The target was the CopZ zinc binding domain-containing protein from Bacillales.

Target sequence: MDCCAPTNRGETTETNCPKCGQNGRRVPLITLKSLLKPAALATLVPDRDYAFCPNPSCETVYFASDGPLTFAAGDLKVPVFQKDSAMDVPVCYCFDWTRERIAEAVRHGGEPLQEIKAHVQAGRCGCEVNNPQGACCMGNVAEFIRQVNGN

Starting minibinder sequence: NELTDEELLQKNKKIVKKALKKEKNPEIKSKIWDFLIMIQELINMMFKYKKELSKEEIEERKKEFEKVKKLIQ

Predicted complex (target, then binder):
């Protein structure tokens, strides 16, 4: 039930992004159903496995494992932080931790990871519904904090 | 003891997620997903934007849950 449990952390797939060739990460169908704009959702084929393309240089966000169907960042209701470097883009979508909010908190001695962890432990997280990658955000937040701290 | 709004939403979320693992009919599964998305949105709004639901809104959500319970039985 925890969105950061091992079964919810998104696994690499056998299939590669048809645009950039990188391995995709498995993404639940509910993620696409939740986050695709209506016009894109109408083209969704529900009896397929989908993957998320993590490559920041690639326009593709989702691709079907067994065909050419893809979805780009413009097909989603929300910005995809792997594809969009803007500071107002969420890294943690469930609790609205944008890059700028994380950076501000870190510079003032805040603990964004501990705050997110407390919400996750309370069962409040729904990354498969909220996060374009369909998986836990805490690794991404930790990585961004390292970048803010100059690592 | 009376459950808080969050506790009720969390309880319903667990019930719905369990039902999703068992459901094989894609049309019914899609409706259950819509309800899960709604529950999750409400939980996150409680902690993202201090939002309180009116008694009428709460009652409407309870009616929707009863419909979903019939689908997952």
């Amino acid at each position: 039930m925890d969105c950061c449990a091992p079964t919810n952390r998104g696994e690499t797939t056998e299939t590669n992004c048809p645009k950039c060739g990188q391995n995709g990460r498995r993404v639940p169908l509910i993620t696409l159903k939740s986050l695709l704009k209506p016009a894109a959702l109408a083209t969704l084929v529900p009896d397929r496995d989908y993957a998320f393309c993590p490559n920041p240089s690639c326009e593709t966000v989702y691709f079907a494992s067994d065909g050419p169907l893809t979805f780009a960042a413009g097909d989603l209701k929300v910005p995809v932080f792997q594809k969009d470097s803007a500071m107002d883009v969420p890294v943690c979508y469930c609790f609205d931790w944008t890059r700028e909010r994380i950076a501000e908190a870190v510079r003032h001695g805040g603990e964004p990871l501990q705050e997110i962890k407390a919400h996750v432990q309370a069962g409040r997280c729904g990354c498969e519904v909220n996060n374009p990658q369909g998986a836990c955000c805490m690794g991404n937040v930790a990585e961004f904090i390292r970048q803010v701290n100059g690592n | 003891n009376e459950l808080t709004d969050e506790e009720l939403l969390q309880k319903n979320k667990k019930i719905v997620k369990k039902a999703l693992k068992k459901e094989k009919n894609p049309e019914i599964k899609s409706k259950i997903w819509d309800f899960l998305i709604m529950i999750q949105e409400l939980i996150n709004m409680m902690f993202k934007y201090k939002k309180e639901l009116s008694k009428e809104e709460i009652e409407e959500r309870k009616k929707e849950f009863e419909k979903v319970k019939k689908l997952i039985q």

All structures and binding effects described here came from computation rather than measurement.

## Mutant 1: Ile37Tyr

Ile37Tyr, in the binder's second helix, scored far below the starting design, which served as the template. Isoleucine had nestled against the target's Ile30, Ser34 and Val129, whereas the mutant could not be placed reliably. This largely nonpolar patch probably lacked room for tyrosine.

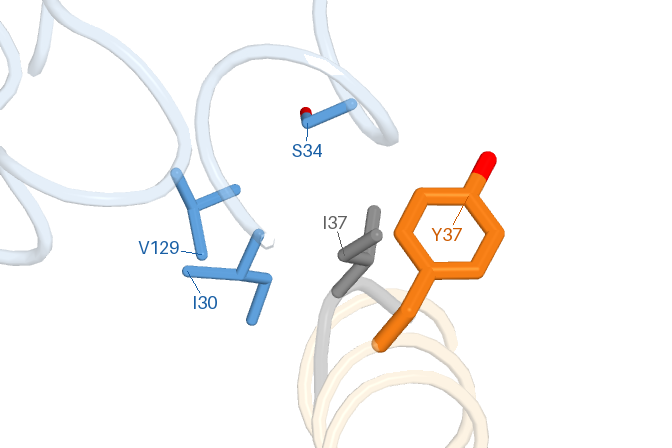
Ile37Tyr overlaid on the template's pose, with the old side chain gray, the new one orange and target Ile30, Ser34 and Val129 blue. These views use one predicted model apiece and draw its polar contacts as dashes; only those that persist from model to model count as bonds in the text.

## Mutant 2: Ile43Pro

Ile43Pro, in the same helix, was predicted to impair binding severely. Isoleucine had rested against target Arg124, and no credible complex emerged with proline. Lacking a backbone amide hydrogen, proline may have distorted the helix that carried most of the interface.

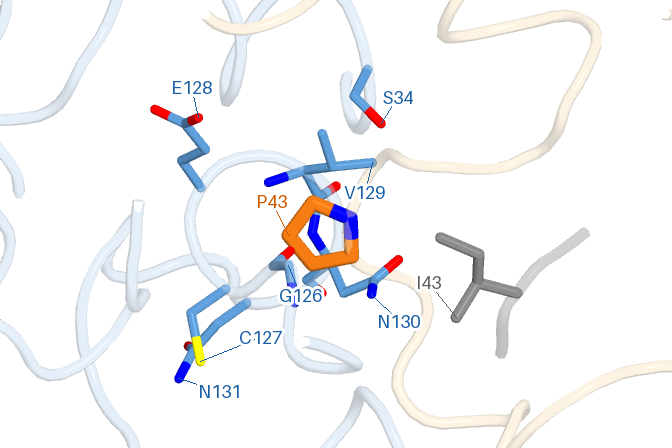
Ile43Pro overlaid on the template's pose, with target Ser34 and Gly126 through Asn131.

## Mutant 3: Phe47Tyr

Phe47Tyr, late in helix 2, scored about level with the template and was not retained. Both rings lay against the target's His119 and Arg124. Tyrosine added a hydrogen bond to Arg124, perhaps only repaying the cost of taking its hydroxyl out of water.

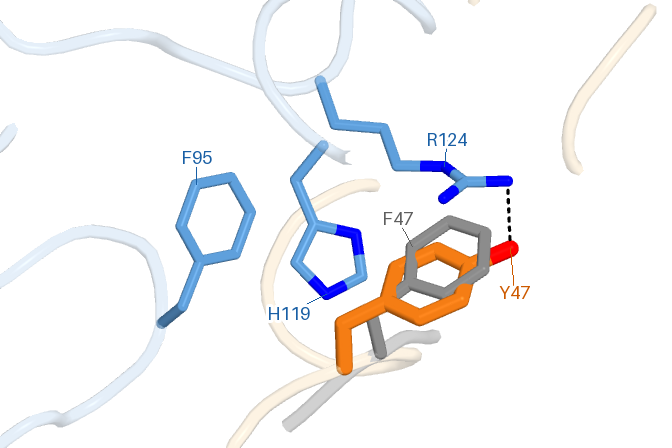
Phe47Tyr with target Phe95, His119 and Arg124.

## Mutant 4: Asp34Trp

The helix 2 substitution Asp34Trp was far inferior by the score. Aspartate had formed a salt bridge with target Lys33, which a bulky, neutral indole could not reproduce, and the mutant's position on the target was uncertain.

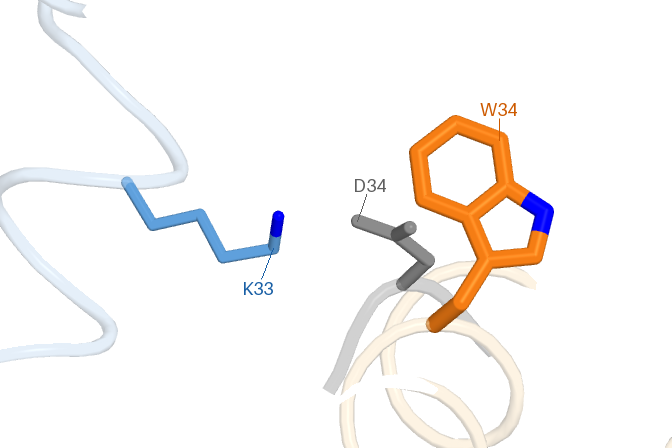
Asp34Trp overlaid on the template's pose, with target Lys33.

## Mutant 5: Gln10Glu

Gln10Glu, in helix 1, scored far below the template. Glutamate still touched target Gly123 but lost glutamine's hydrogen bonds to the backbone of Ala122 and Gly123, and binder Asn44 lost its bond to the target's Arg124 backbone. Although similar in shape to an amide, a carboxylate cannot donate hydrogen bonds to backbone carbonyls, which probably explained the decline.

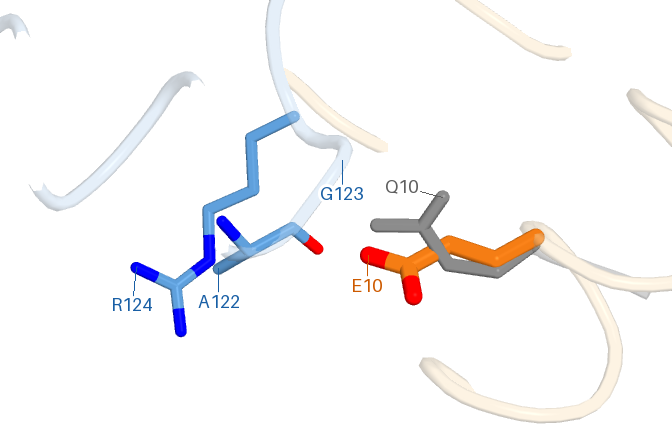
Gln10Glu with target Ala122, Gly123 and Arg124.

## Mutant 6: Gln10Tyr

At the same position, Gln10Tyr was predicted to impair binding greatly. Tyrosine lay against target Gly123 and Arg124 and hydrogen-bonded to the latter, but glutamine's backbone bonds disappeared. Binder Asn44 also lost its hold on target Cys94 and Arg124. New contacts from binder Ile37 and Lys48 to target Lys33 and Tyr93, respectively, apparently could not compensate.

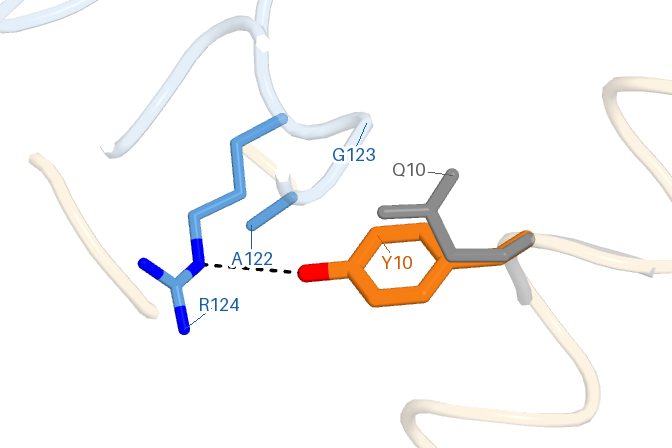
Gln10Tyr with target Ala122, Gly123 and Arg124.

## Mutant 7: Lys48Leu

Lys48Leu, at the end of helix 2, was inferior by the score. The side chain's contact shifted from target Asp96 to Phe95, while binder Phe47 parted from target His119. A positive residue beside the acidic Asp96 may have suited this site better than a hydrophobic one.

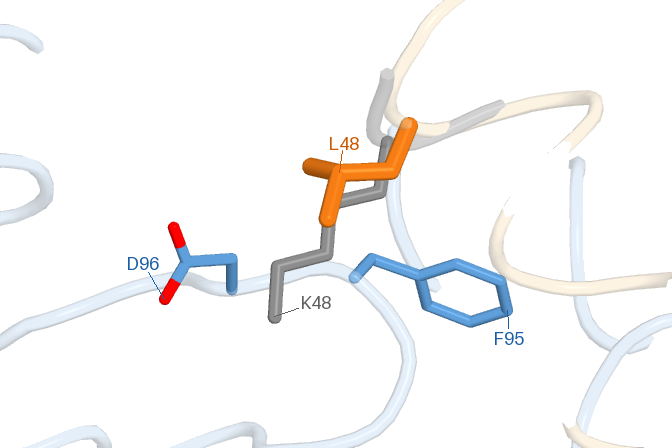
Lys48Leu with target Phe95 and Asp96.

## Mutant 8: Asp34Phe

With Asp34Phe, the design scored far below the template. The salt bridge to target Lys33 was no longer possible, and no dependable binding mode was found. That both phenylalanine and tryptophan fared badly suggested a need for negative charge, small size or both.

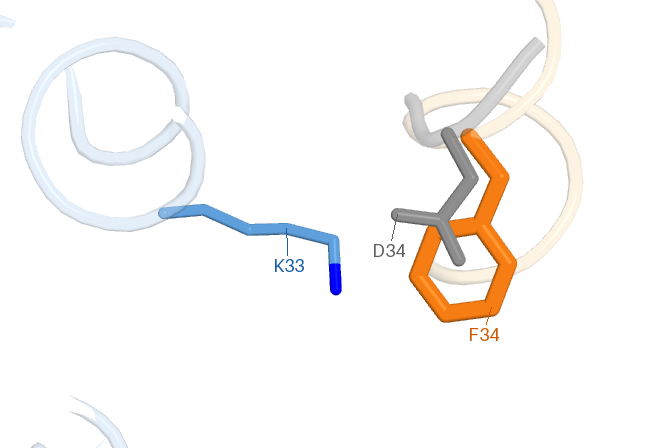
Asp34Phe overlaid on the template's pose, with target Lys33.

## Mutant 9: Trp33Asp

Trp33Asp, in helix 2, was predicted to impair binding sharply. Tryptophan had covered the target's Leu29, Ile30 and Lys33, whereas aspartate gave no convincing complex. A short, charged side chain was probably a poor partner for this hydrocarbon surface, despite the nearby lysine.

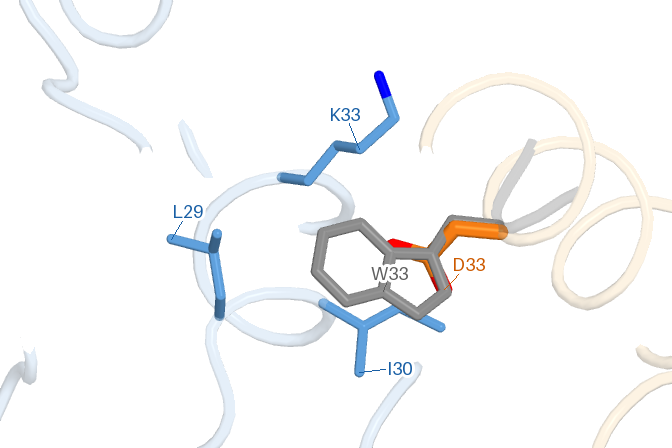
Trp33Asp overlaid on the template's pose, with target Leu29, Ile30 and Lys33.

## Mutant 10: Trp33Met

Trp33Met was predicted to improve binding, and this mutant became the template. Methionine preserved the contacts with target Leu29, Ile30 and Lys33. In addition, binder Ile37 now reached target Lys33, and binder Lys48 reached target Phe95. A flexible nonpolar chain may have conformed to the patch better than the rigid indole, letting the helix settle against the target.

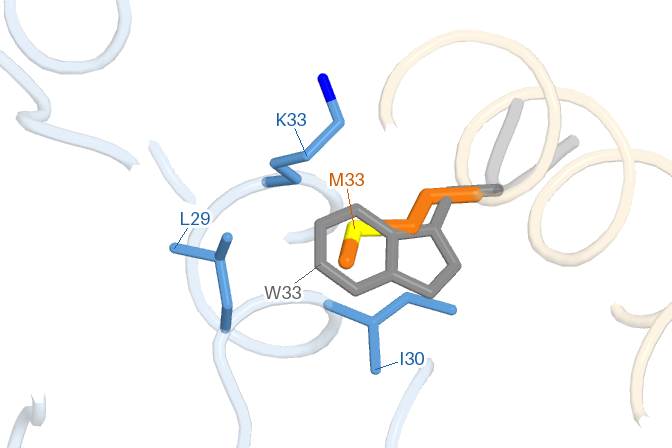
Trp33Met with target Leu29, Ile30 and Lys33.

## Mutant 11: Ser30Asn

Ser30Asn, early in helix 2, was comparable to the new template by the score and was set aside. Serine and asparagine each hydrogen-bonded to target Lys33, so either small polar residue seemed adequate.

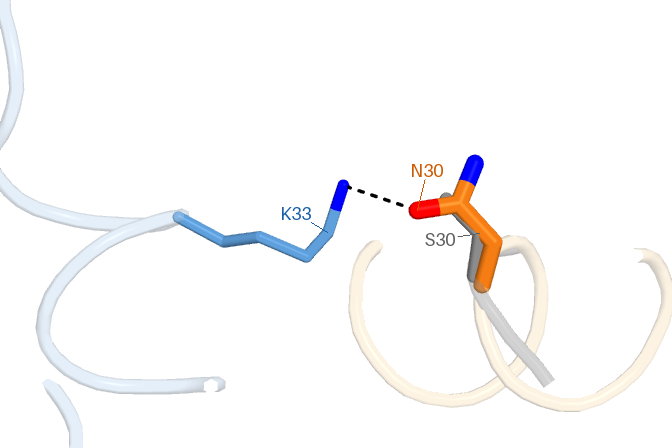
Ser30Asn with target Lys33.

## Mutant 12: Asn44Met

Asn44Met, in helix 2, scored below the template. A hydrogen bond to target Asn130 gave way to simple packing, probably a poorer match for that polar amide. Elsewhere, binder Lys17 lost its salt bridge to target Glu128, while binder Lys48 exchanged contact with target Phe95 for a salt bridge to Asp96, so the cause may not have been purely local.

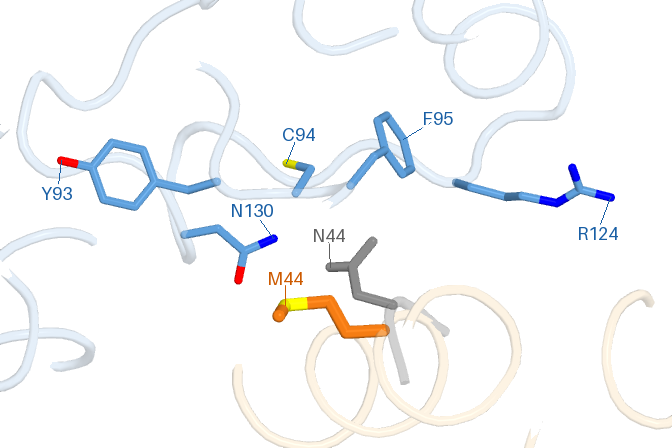
Asn44Met with target Tyr93, Cys94, Phe95, Arg124 and Asn130.

## Mutant 13: Arg61His

Arg61His, in helix 3, was far superior by the score and joined Trp33Met in the template. Neither arginine nor histidine made a persistent contact with the target, and binder Lys48 lost its contact with target Phe95. The contacts therefore did not explain the gain, although an effect on the binder's own fold was possible.

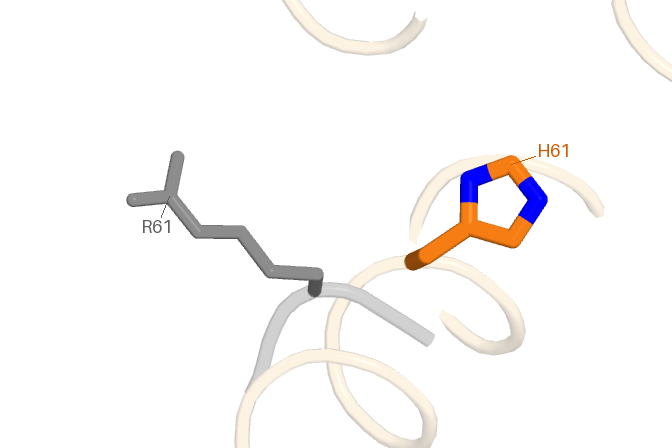
Arg61His with the previous binder overlaid on the new pose and no target residue near enough to draw.

## Mutant 14: Lys17Arg

The helix 1 substitution Lys17Arg scored far below the updated template. Lysine had lain against target Met1, but with arginine the binder could not be positioned with confidence. Since the charge was conserved, the broader guanidinium group may have been responsible.

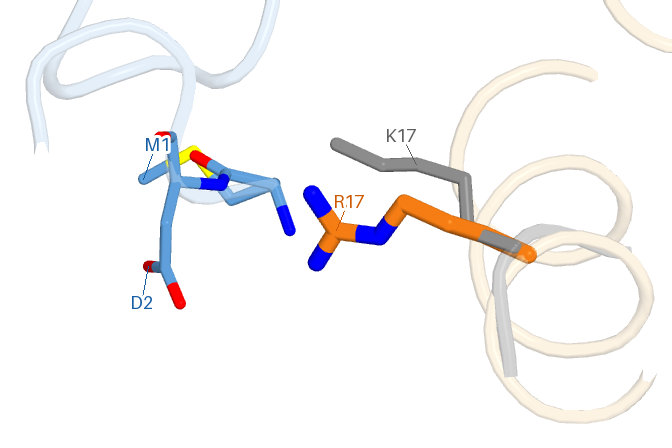
Lys17Arg overlaid on the template's pose, with target Met1 and Asp2.

## Mutant 15: Asn44Gln

Asn44Gln was predicted to impair binding severely. Asparagine had hydrogen-bonded to target Asn130, whereas glutamine yielded no trustworthy complex. The two differ by a single methylene group, suggesting that the amide's reach mattered as well as its chemistry.

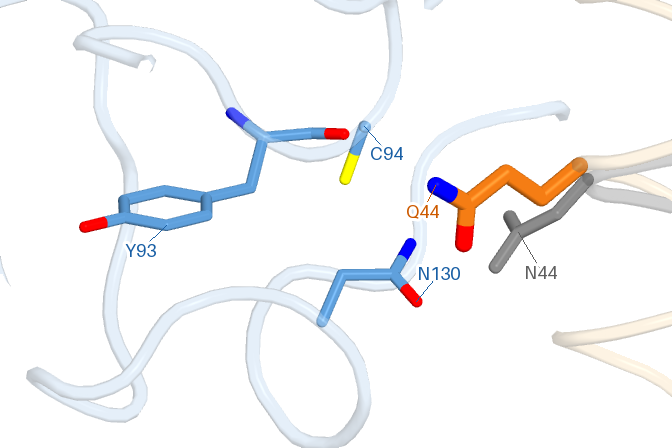
Asn44Gln overlaid on the template's pose, with target Tyr93, Cys94 and Asn130.

## Mutant 16: Met33Gly

Met33Gly was far inferior by the score. Where methionine had spanned target Leu29, Ile30 and Lys33, glycine only grazed Ile30, and binder Ile37 lost contact with that residue. Binder Leu20 gained contact with target Ile30, and binder Ser30 a backbone hydrogen bond with target Lys33. These gains apparently did not offset the lost packing, and glycine may also have loosened the helix.

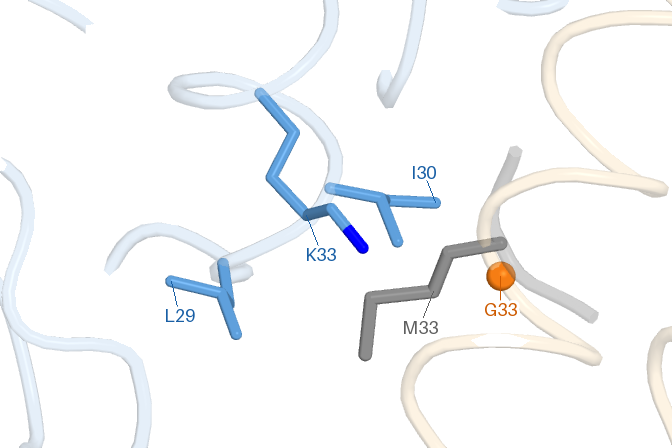
Met33Gly with target Leu29, Ile30 and Lys33.

## Mutant 17: Asn44Tyr

Asn44Tyr scored far below the template. With the amide that bonded to target Asn130 replaced by a large ring, the arrangement of the complex became uncertain. Methionine, glutamine and tyrosine all exceed asparagine in size, and together they pointed to a site suited to a short polar residue.

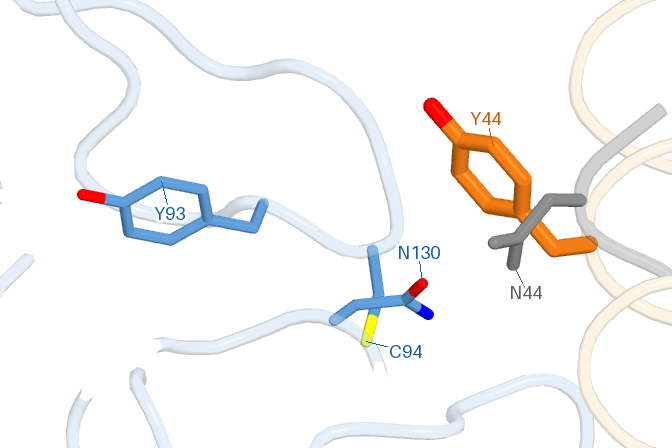
Asn44Tyr with target Tyr93, Cys94 and Asn130.

## Mutant 18: Gln40Tyr

Gln40Tyr, midway along helix 2, left predicted binding essentially unchanged and was not adopted. Tyrosine maintained contact with target Gly126 and Val129 but gave up the hydrogen bond to the Arg124 backbone. Meanwhile, binder Lys13 switched its bond from the backbone of target Cys125 to that of Gly123. Packing by the ring may have made up for the missing bond.

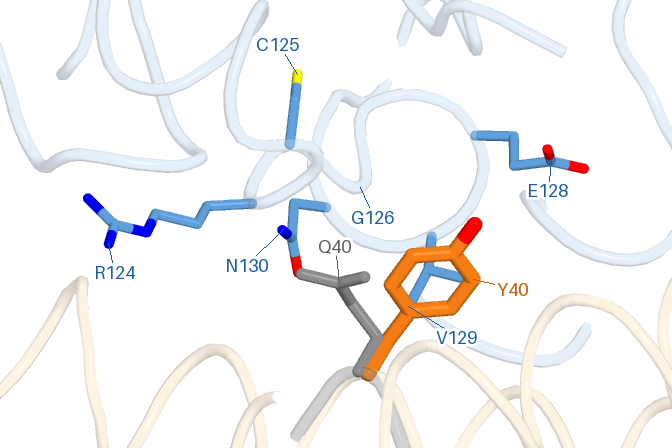
Gln40Tyr with target residues including Arg124, Cys125, Gly126 and Val129.

## Mutant 19: Met33Phe

Met33Phe was predicted to impair binding greatly. Methionine had fitted against target Leu29, Ile30 and Lys33, but phenylalanine produced no reliable placement. Because the larger tryptophan had been accommodated in the starting design, shape seemed a likelier cause than bulk alone.

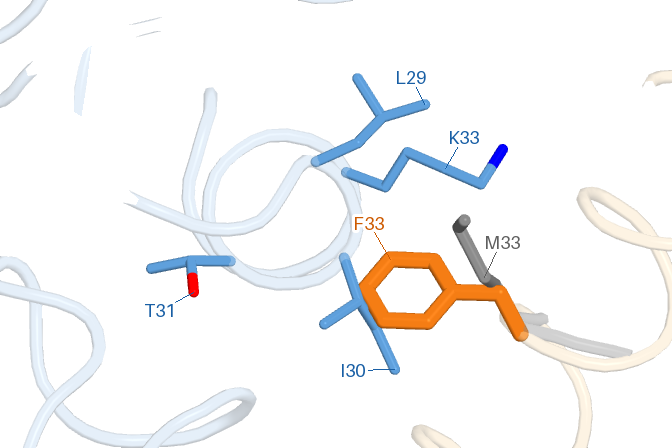
Met33Phe overlaid on the template's pose, with target Leu29, Ile30, Thr31 and Lys33.

## The resulting design

The best design was mutant 13, which carried Trp33Met and Arg61His. It scored far above the starting design, and its interface was modelled with confidence.

Final sequence: NELTDEELLQKNKKIVKKALKKEKNPEIKSKIMDFLIMIQELINMMFKYKKELSKEEIEEHKKEFEKVKKLIQ

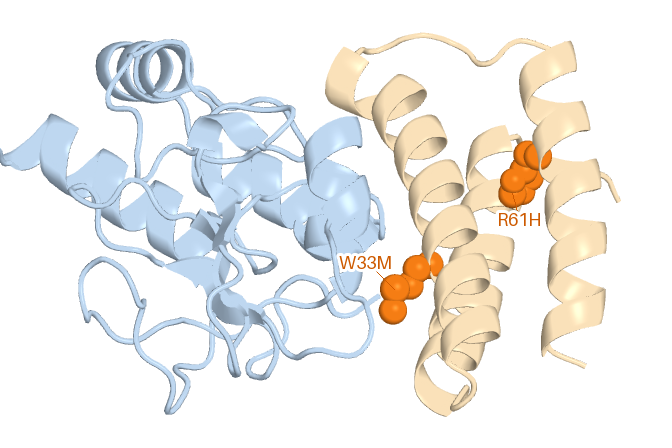
The final complex, with the target pale blue, the binder pale orange and binder Met33 and His61 as orange spheres.

The predictions favored a binder whose second helix laid nonpolar side chains over the target's Leu29, Ile30 and Val129. Binder Met33, Leu36 and Ile37 filled this role, with methionine the best residue tried at 33, while binder Ile43 and Phe47 rested against target Arg124. Away from the interface, histidine was preferred to arginine at binder position 61.

The favored polar residues on the binder were Gln10 for the target's Ala122 and Gly123 backbone, Asp34 for target Lys33, and the short Asn44 for target Asn130. Lysine was preferred at binder positions 17 and 48, beside target Met1 and Asp96, respectively. Asparagine at binder position 30 and tyrosine at 40 or 47 were tolerated without benefit.

Within the binder, the predictions argued against glutamate or tyrosine at 10, arginine at 17, aspartate, glycine or phenylalanine at 33, aromatic rings at 34 or 37, proline at 43, longer side chains at 44, and leucine at 48.